# Editing a minibinder against a bacterial nuclear transport factor 2 family protein

The target was a bacterial nuclear transport factor 2 family protein.

Target sequence: MNSKIVEEFFGHMSSGNIDGALSLLHEDHVGHDMGTGAVMKGLEENRADMENWTNTFSKMKVEALNHIESGNTVVTELKMTGVNTGDLQQPDGSKIPATGKSVEMNACQVAEFENGKMTKSTQYYNMMTMMAQLGLMPE

Starting binder sequence: MMTKKEELVEEARRLAKEAVKKHGKKEPKLRGVYNLMINSLAHQGTEEEIEELIEKIKKVIEKN

Co-folded model of the target and the binder:
């Protein structure tokens, strides 16, 4: 079942095993981050995105709360926790210094599969909630 | 023709650049924080949320 592959992917992300996580992606994988609007095409861009997450958050855990699988689609409700010990790197080269604060985020991932490889993933989560937890919201 | 939301996003970006120009040396994270907020709201926010951000940025611009 493809939901078990999603569990394996989360386990790799939670252990910082980027190579393991990438091995589950189709070579033409497209990732969509709906919190930031970023789109990552292919393994190189998706690797950079995974590295950014794992560098930004130490002790990162991605826990599947529920899977709904239909055909080649898996929808997963999840909780992500971690500690912001790394700078938040922006695409324009700006950085937000690490805050030392913890996050606990609920999210939804929609993953599409082909022959046991993930071809597309989309993550829905509230970036404003994350920024508030990090103490980054302007007053 | 731009939508109202797209116009609000562009206004927020312009004001954010002005705030960063004025306060960015004292508050080095300001550019990154505004970029992240505006990009997120452009994608998943409402017009009201963007209008609220605009008003907050204006207040920052007004500070000494």
């Amino acid at each position: 079942m493809n939901s078990k592959i999603v569990e394996e992917f989360f386990g790799h992300m939670s252990s910082g095993n980027i190579d393991g996580a990438l091995s589950l992606l189709h070579e033409d994988h497209v990732g969509h981050d709906m919190g930031t609007g970023a789109v990552m095409k292919g393994l190189e861009e998706n690797r950079a995105d995974m590295e950014n997450w794992t560098n930004t958050f130490s002790k990162m855990k991605v826990e599947a709360l529920n899977h709904i699988e239909s055909g080649n689609t898996v929808v997963t409700e999840l909780k992500m926790t971690g500690v912001n010990t790394g700078d938040l790197q922006q695409p324009d080269g700006s950085k937000i210094p690490a805050t030392g604060k913890s996050v606990e985020m609920n999210a939804c991932q929609v993953a599409e599969f082909e022959n046991g490889k993930m071809t597309k993933s989309t993550q829905y989560y509230n970036m404003m909630t994350m920024m508030a937890q990090l103490g980054l919201m302007p007053e | 023709m731009m939508t109202k939301k797209e116009e609000l996003v562009e206004e927020a970006r312009r004001l954010a650049k002005e705030a960063v120009k004025k306060h960015g040396k004292k508050e080095p994270k300001l550019r990154g924080v505004y970029n992240l907020m505006i990009n997120s709201l452009a994608h998943q926010g409402t017009e009201e949320e963007i209008e609220e951000l605009i008003e907050k940025i204006k207040k920052v611009i007004e500070k000494n």

All structures and effects on binding here were computed rather than measured, and they may be mistaken.

## 1. R31K, V33Y and S40A

Together, R31K, V33Y and S40A were predicted to be harmful. All three lay in the binder's second helix. In the starting design, Arg31 formed a salt bridge with target Asp92, Val33 sat against target Ile96, Leu136 and Pro138, and Ser40 hydrogen-bonded to the backbone of target Gly35. The variant could not be placed reliably on the target, so the cause remained open. The starting design stayed as the current lead.

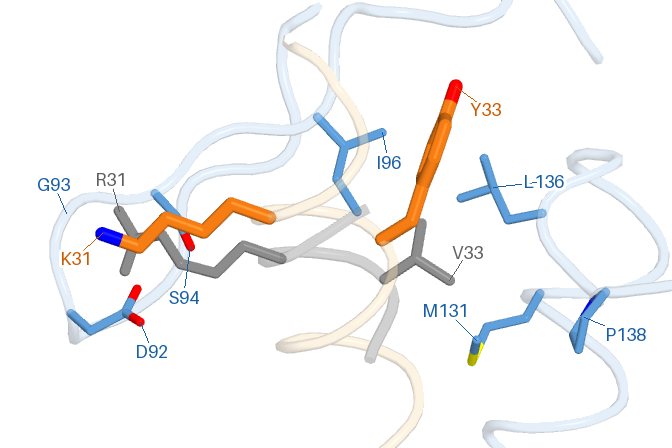
V33Y and R31K, with old side chains in gray, new ones in orange, and target residues including Asp92, Ile96 and Leu136 in blue. In every panel, a dashed line is a polar contact in that particular model; the description keeps to bonds found in a majority of the models.

## 2. H43V

The single edit H43V gave a predicted gain. Toward the end of the second helix, binder His43 had rested against target Gly37; valine kept that contact and added target Met34. A compact, nonpolar side chain may have suited the methionine better than a polar ring did. Elsewhere, binder Leu36 gained contact with target Ile96, while binder Gln44 lost its hydrogen bond to the backbone of target Met127. This variant became the current lead.

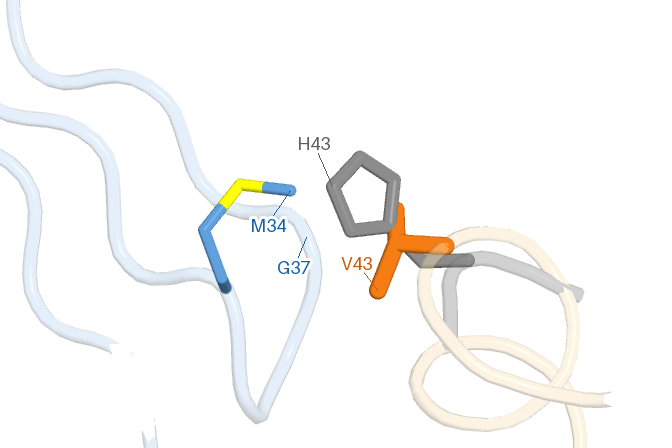
H43V beside target Met34 and Gly37.

## 3. L36F, S40E and L41A

Combining L36F, S40E and L41A brought a large predicted loss. In the current lead, Leu36 lay against target Gln90, Ile96 and Met131, Ser40 bonded to the target backbone at Gly35, and Leu41 only brushed target Met128. An aromatic ring and a longer, charged side chain may have crowded this face of the helix, but there was no dependable model of the complex to confirm it.

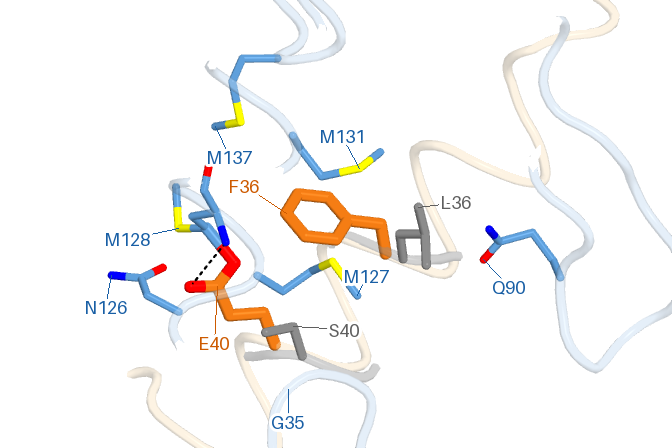
L36F and S40E with target Gly35, Gln90, Met127 and Met131.

## 4. P28E, K29V and N39S

The variant carrying P28E, K29V and N39S was predicted to be very harmful. Local changes were modest: binder loop position 28 still grazed target Lys95, binder position 39 still grazed target Thr36, and the new Val29 settled against target Pro97. However, binder Arg31 lost its salt bridge to target Asp92, and binder Leu36 lost contact with target Ile96. These indirect effects may have mattered more than the edited contacts.

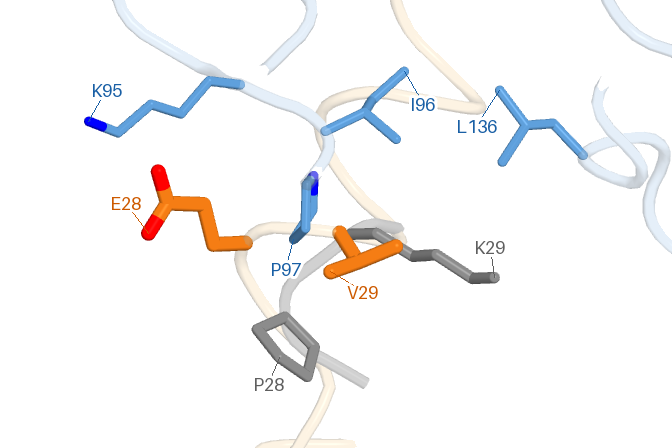
K29V and P28E near target Lys95, Ile96, Pro97 and Leu136.

## 5. V33L, V43Q and Q44G

A large predicted loss followed V33L, V43Q and Q44G. Binder Val33 had touched target Met131, Leu136 and Pro138, while binder Val43 and Gln44 both met target Met34, the glutamine through a hydrogen bond to its backbone. Glycine has no side chain to make such a bond and tends to destabilize helices. That was a plausible cause, although the variant's position on the target was too uncertain to read new contacts.

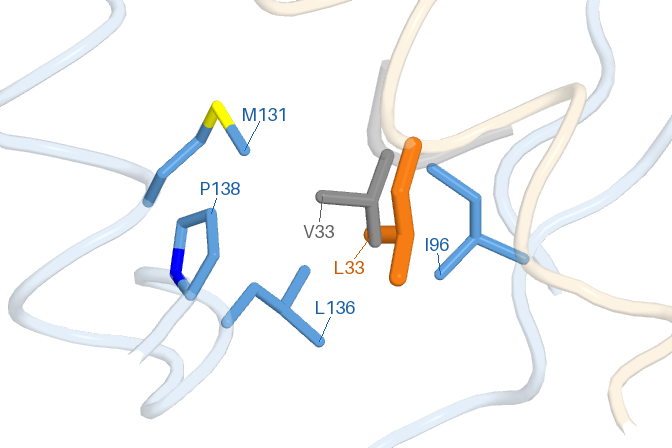
V33L among target Ile96, Met131, Leu136 and Pro138.

## 6. G32I and N35Y

The pair G32I and N35Y was predicted to be strongly harmful. Binder Gly32 had lightly touched target Gln90, Ser94 and Ile96, and binder Asn35 had just reached target Gln90. Both edits added bulk, and no convincing bound arrangement emerged. Light contact need not mean spare room: a glycine may be what lets a helix approach a neighboring chain closely.

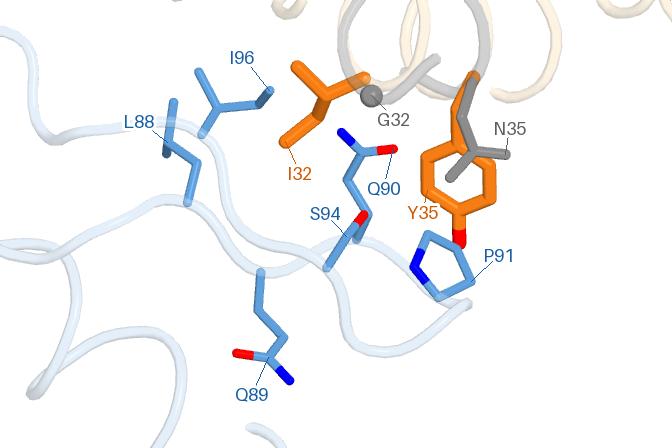
G32I and N35Y facing target Gln90, Pro91, Ser94 and Ile96.

## 7. V33R

On its own, V33R produced a predicted loss. Arginine kept valine's contacts with target Leu136 and Pro138 and added a hydrogen bond to the Leu136 backbone, but no longer met target Met131. Binder Lys29 gained contact with target Pro97, while binder Arg31 left target Ser94. The new bond apparently did not repay the cost of putting a charge beside a hydrophobic patch.

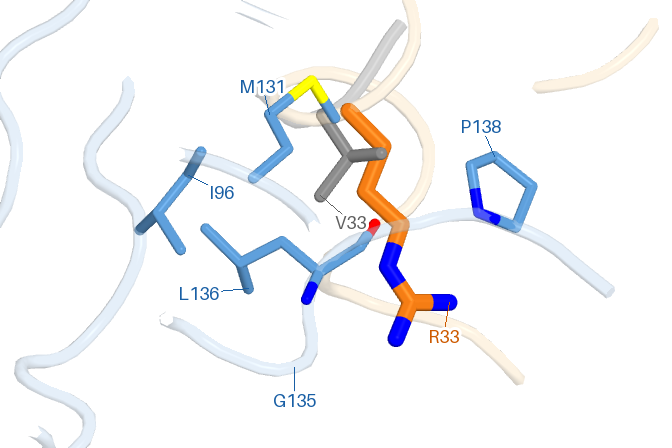
V33R with target Met131, Leu136 and Pro138.

## 8. V33I, L36I and S40Q

Making V33I, L36I and S40Q at once led to a large predicted loss. The model gave no trustworthy placement, so only the old contacts offered clues. Isoleucine branches closer to the backbone than leucine and may have fitted poorly where binder Leu36 had met target Gln90, Ile96 and Met131. Glutamine may have been too long to reproduce the bond from binder Ser40 to target Gly35.

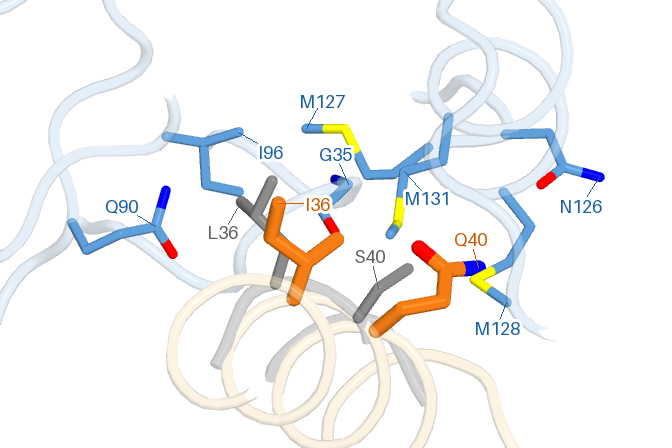
L36I and S40Q alongside target Gly35, Gln90, Ile96, Met127 and Met131.

## 9. M1G, N35T and M37L

M1G, N35T and M37L were predicted to be helpful as a set. Where binder Asn35 had only skimmed target Gln90, threonine rested against target Gln90 and Asp92 and hydrogen-bonded to the latter. Binder Leu37 retained methionine's contacts with target Met128, Met131 and Pro138 and added target Met137. Binder position 1 made no lasting contact before or after.

Binder Gln44 also regained its bond to the target Met127 backbone, and Lys56, in the binder's third helix, reached target Glu139, though binder Leu36 left target Gln90. The two interface edits were the likelier contributors, but their shares could not be separated. All three were carried into the current lead.

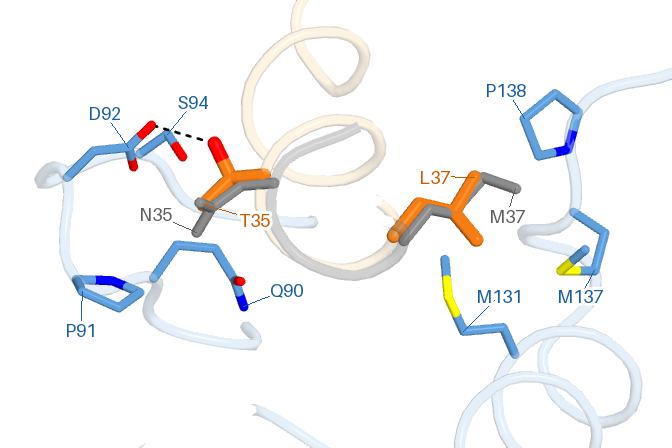
M37L and N35T with target Gln90, Asp92, Met131, Met137 and Pro138.

## 10. L36K and N39L

With L36K and N39L, the predicted loss was large. Binder Leu36 had been surrounded by target Ile96, Met127 and Met131, whereas binder Asn39 made only glancing contact with target Thr36 and Pro91. Burying lysine among nonpolar groups strips water from its charge, which is usually costly. This remained an inference, since the edits came together and yielded no reliable complex.

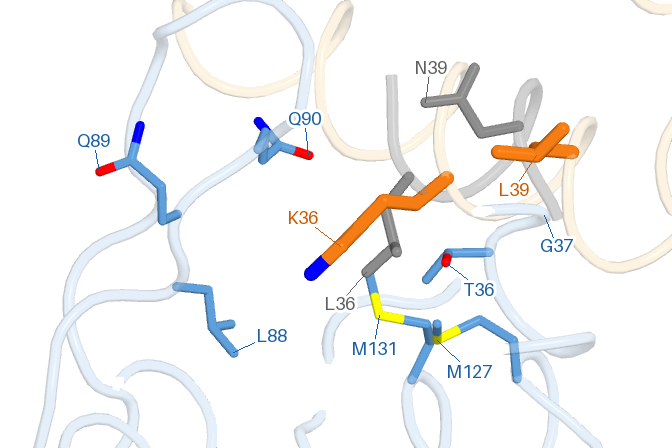
L36K and N39L near target Thr36, Gln90, Met127 and Met131.

## 11. L36A and V60Q

L36A with V60Q yielded a predicted gain. Of leucine's partners on the target, Ile96, Met127 and Met131, binder Ala36 kept only Met131. Position 60, in the binder's third helix, had no persistent target contact in either form. Binder Lys56 gained packing against target Pro138, and binder Arg31 lost packing against target Asp92 while keeping the salt bridge.

The contacts alone did not explain the gain. Alanine favors helices and might have eased the fit, but V60Q could also have contributed. Both edits joined the current lead.

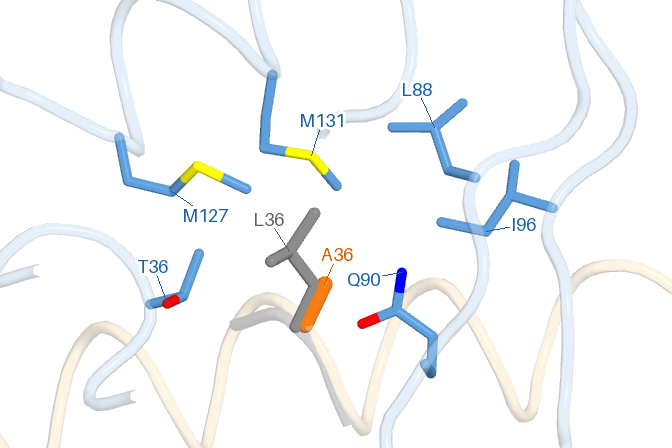
L36A opposite target Ile96, Met127 and Met131.

## 12. K4R and V33I

K4R and V33I were predicted to be harmless, with no clear benefit. Position 4, in the binder's first helix, did not engage the target steadily as either residue. Binder Ile33 touched target Ile96 just as valine had, and binder Lys29 picked up contact with target Pro97. Both edits preserved side-chain chemistry, which was consistent with the neutral result. Neither was kept.

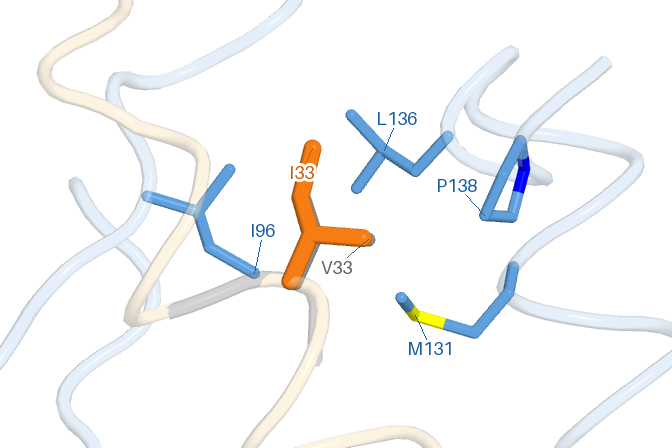
V33I beside target Ile96, Met131, Leu136 and Pro138.

## 13. R31M, N39S and Q44I

The combination of R31M, N39S and Q44I was predicted to be severely harmful. Binder Met31 still touched target Ser94 but lacked arginine's salt bridge and backbone hydrogen bond to target Asp92. Binder Gln44 had bonded to the target backbone at Met34, Tyr125 and Met127; isoleucine merely brushed that region. Binder position 39 stayed peripheral, and binder Val43 lost target Gly37. The likeliest explanation was that nonpolar side chains could not replace the polar anchors at both ends of the helix.

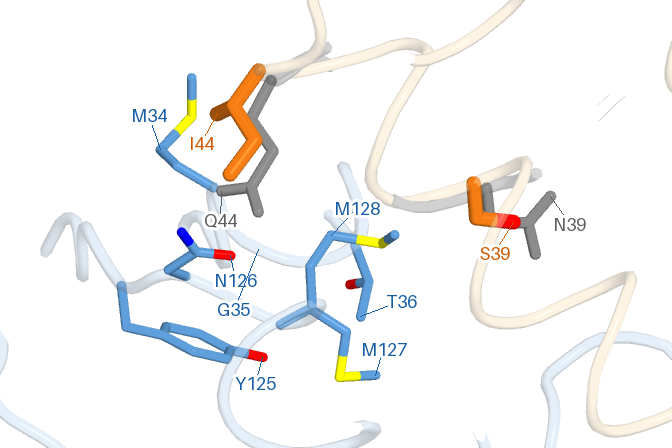
Q44I and N39S with target Met34, Thr36, Tyr125 and Met127.

## 14. R31L, L37I and V43T

R31L, L37I and V43T together caused a large predicted loss. Binder Leu31 gave up the bonds to target Asp92, and binder Ile37 no longer reached target Met131. Binder Thr43 traded contact with target Gly37 for packing and a backbone hydrogen bond at target Met34, and binder Val33 and Gln44 gained some packing. Yet binder Ser40, Gln44 and Lys56 lost their bonds to the target backbone at Gly35, Met127 and Pro138, respectively. The new contacts seemingly could not offset so widespread a disturbance.

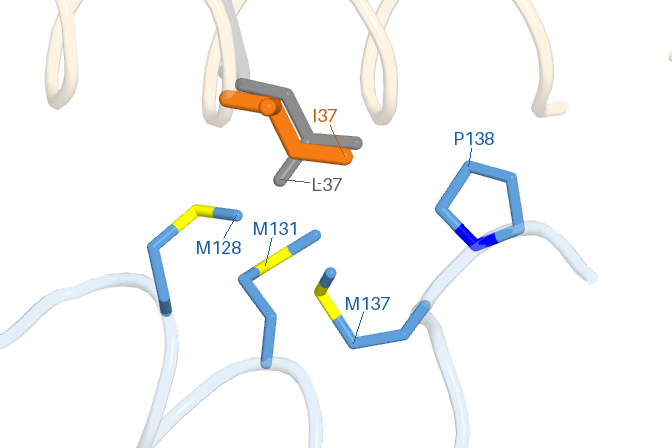
L37I against target Met128, Met131, Met137 and Pro138.

## 15. K29V, A36T and L37N

The variant with K29V, A36T and L37N was predicted to be highly harmful. Binder Lys29 had been at the fringe of the interface, but binder Ala36 touched target Met131 and binder Leu37 nestled among target Met128, Met131, Met137 and Pro138. Asparagine is close to leucine in size but polar, so it probably suited that patch poorly, and threonine favors helices less than alanine. No credible bound structure was available to test either idea.

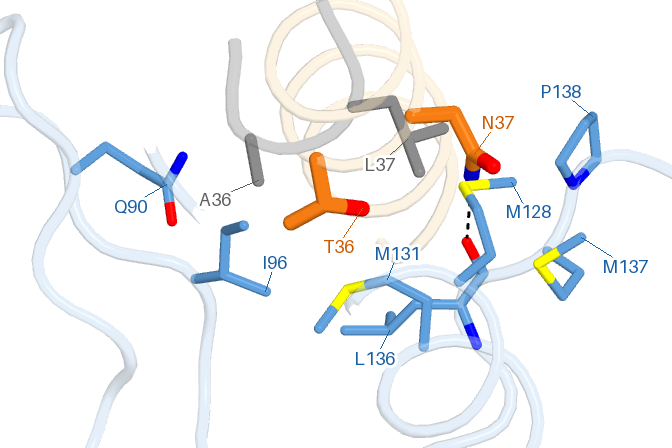
L37N and A36T near target Met128, Met131, Met137 and Pro138.

## 16. L37F

L37F alone was predicted to be harmful. Phenylalanine kept all of leucine's partners and added target Leu136, and binder Leu53 gained contact with target Pro138. Next door, however, binder Ala36 lost target Met131. The larger ring may have propped the helix away from its preferred seat; touching more residues did not make a better design.

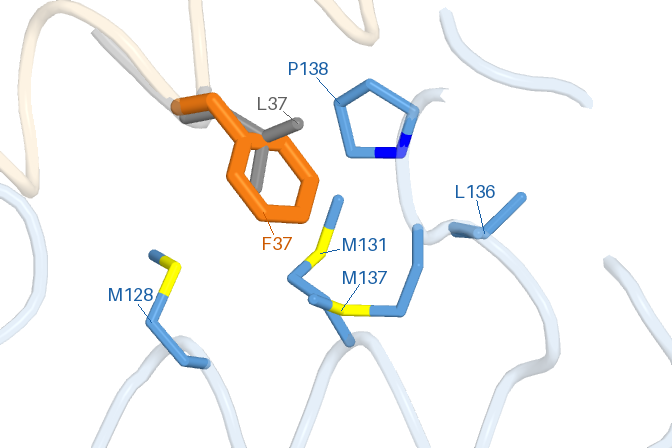
L37F among target Met128, Met131, Leu136, Met137 and Pro138.

## 17. S40K

The lone edit S40K resulted in a large predicted loss. Binder Ser40 had hydrogen-bonded to the backbone of target Gly35 while lying against target Met127. With lysine, the binder had no well-defined position on the target. Because this edit was isolated, it directly showed the site's sensitivity, and it suggested a tight space suited to a short hydroxyl-bearing side chain.

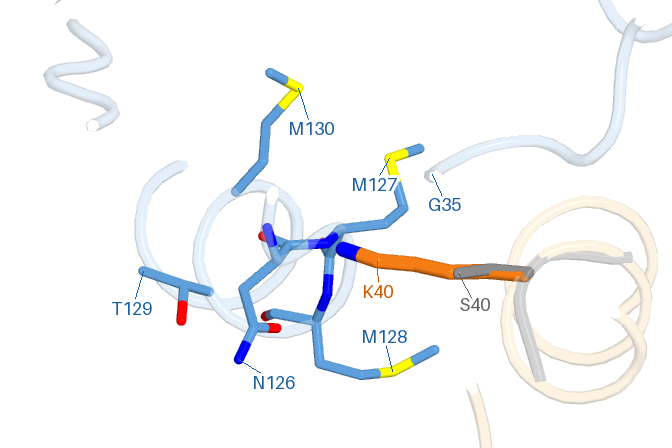
S40K, with the variant overlaid on the earlier design's pose, near target Gly35, Asn126, Met127 and Met128.

## 18. L53V and K56Y

In the binder's third helix, L53V and K56Y were predicted to be very harmful. Shortening binder Leu53 removed its faint contact with target Pro138. Binder Tyr56 still leaned on that proline, but lost lysine's hydrogen bond to its backbone and the contact with target Glu139. A flexible, positive side chain probably suited this acidic end of the target better, although L53V may have shared the blame.

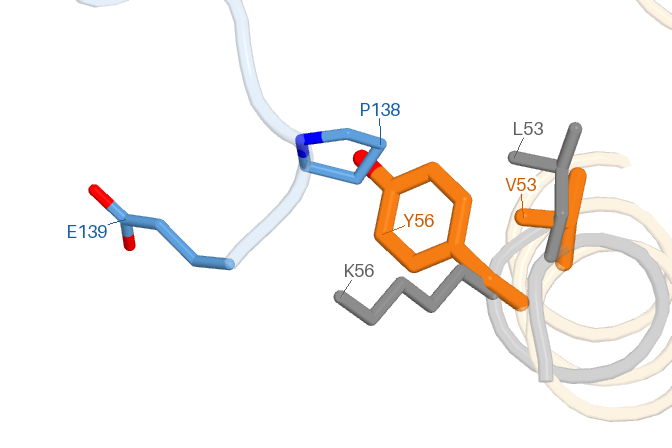
K56Y and L53V beside target Pro138 and Glu139.

## 19. V33I

Tested by itself, V33I was predicted to be harmless but no improvement. As in variant 12, binder position 33 kept its contact with target Ile96, and binder Lys29 gained target Pro97. The site seemed to tolerate an extra carbon without rewarding it, and the current lead kept valine.

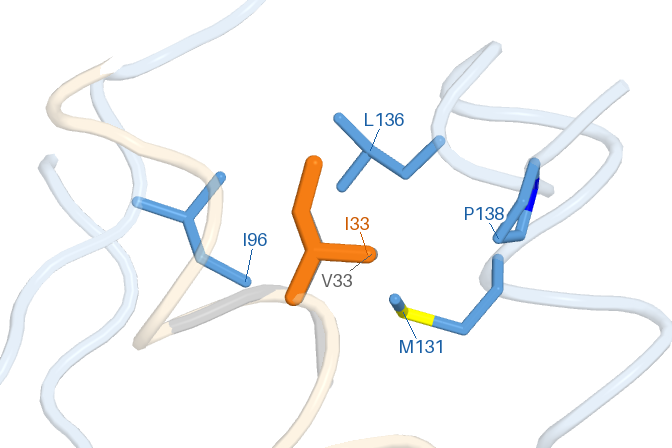
V33I with target Ile96, Met131, Leu136 and Pro138.

## The best design and what the predictions favored

Variant 11 was the best overall, a large predicted gain over the start. It carried M1G, N35T, L36A, M37L, H43V and V60Q, and its interface was modelled with confidence.

Final binder sequence: GMTKKEELVEEARRLAKEAVKKHGKKEPKLRGVYTALINSLAVQGTEEEIEELIEKIKKQIEKN

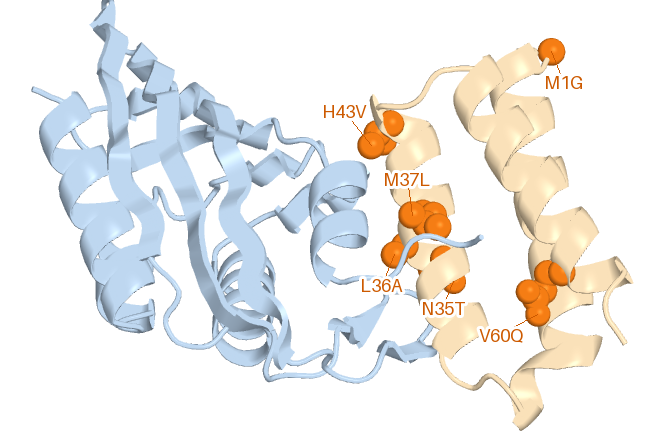
The whole final complex, with the target in pale blue, the binder in pale orange, and side chains that differ from the start as orange spheres.

The predictions favored a second helix with a nonpolar center held by polar anchors. Binder Arg31 and Thr35 bonded to target Asp92, binder Ser40 to the backbone of target Gly35, and binder Gln44 to the target backbone at Met34, Tyr125 and Met127. From the third helix, binder Lys56 engaged target Pro138 and Glu139. Every variant that replaced binder Arg31, Ser40, Gln44 or Lys56 was a predicted loss, although only Ser40 was tested alone.

At the nonpolar positions, the predictions favored fit over bulk. Leucine at binder position 37 suited the target's methionine-rich patch better than phenylalanine, and valine at 43 did better than histidine. Binder position 33 accepted valine or isoleucine, and the best design had a small alanine at 36, though that edit was never isolated.

The clearest things to avoid in the binder were a long, charged side chain at 33 or 40 and an aromatic ring at 37. With less certainty, because the edits came in groups, the predictions also argued against added bulk at 32 and 35, a ring or charge at 36, a polar residue at 37, and trading the hydrogen-bonding anchors for nonpolar side chains.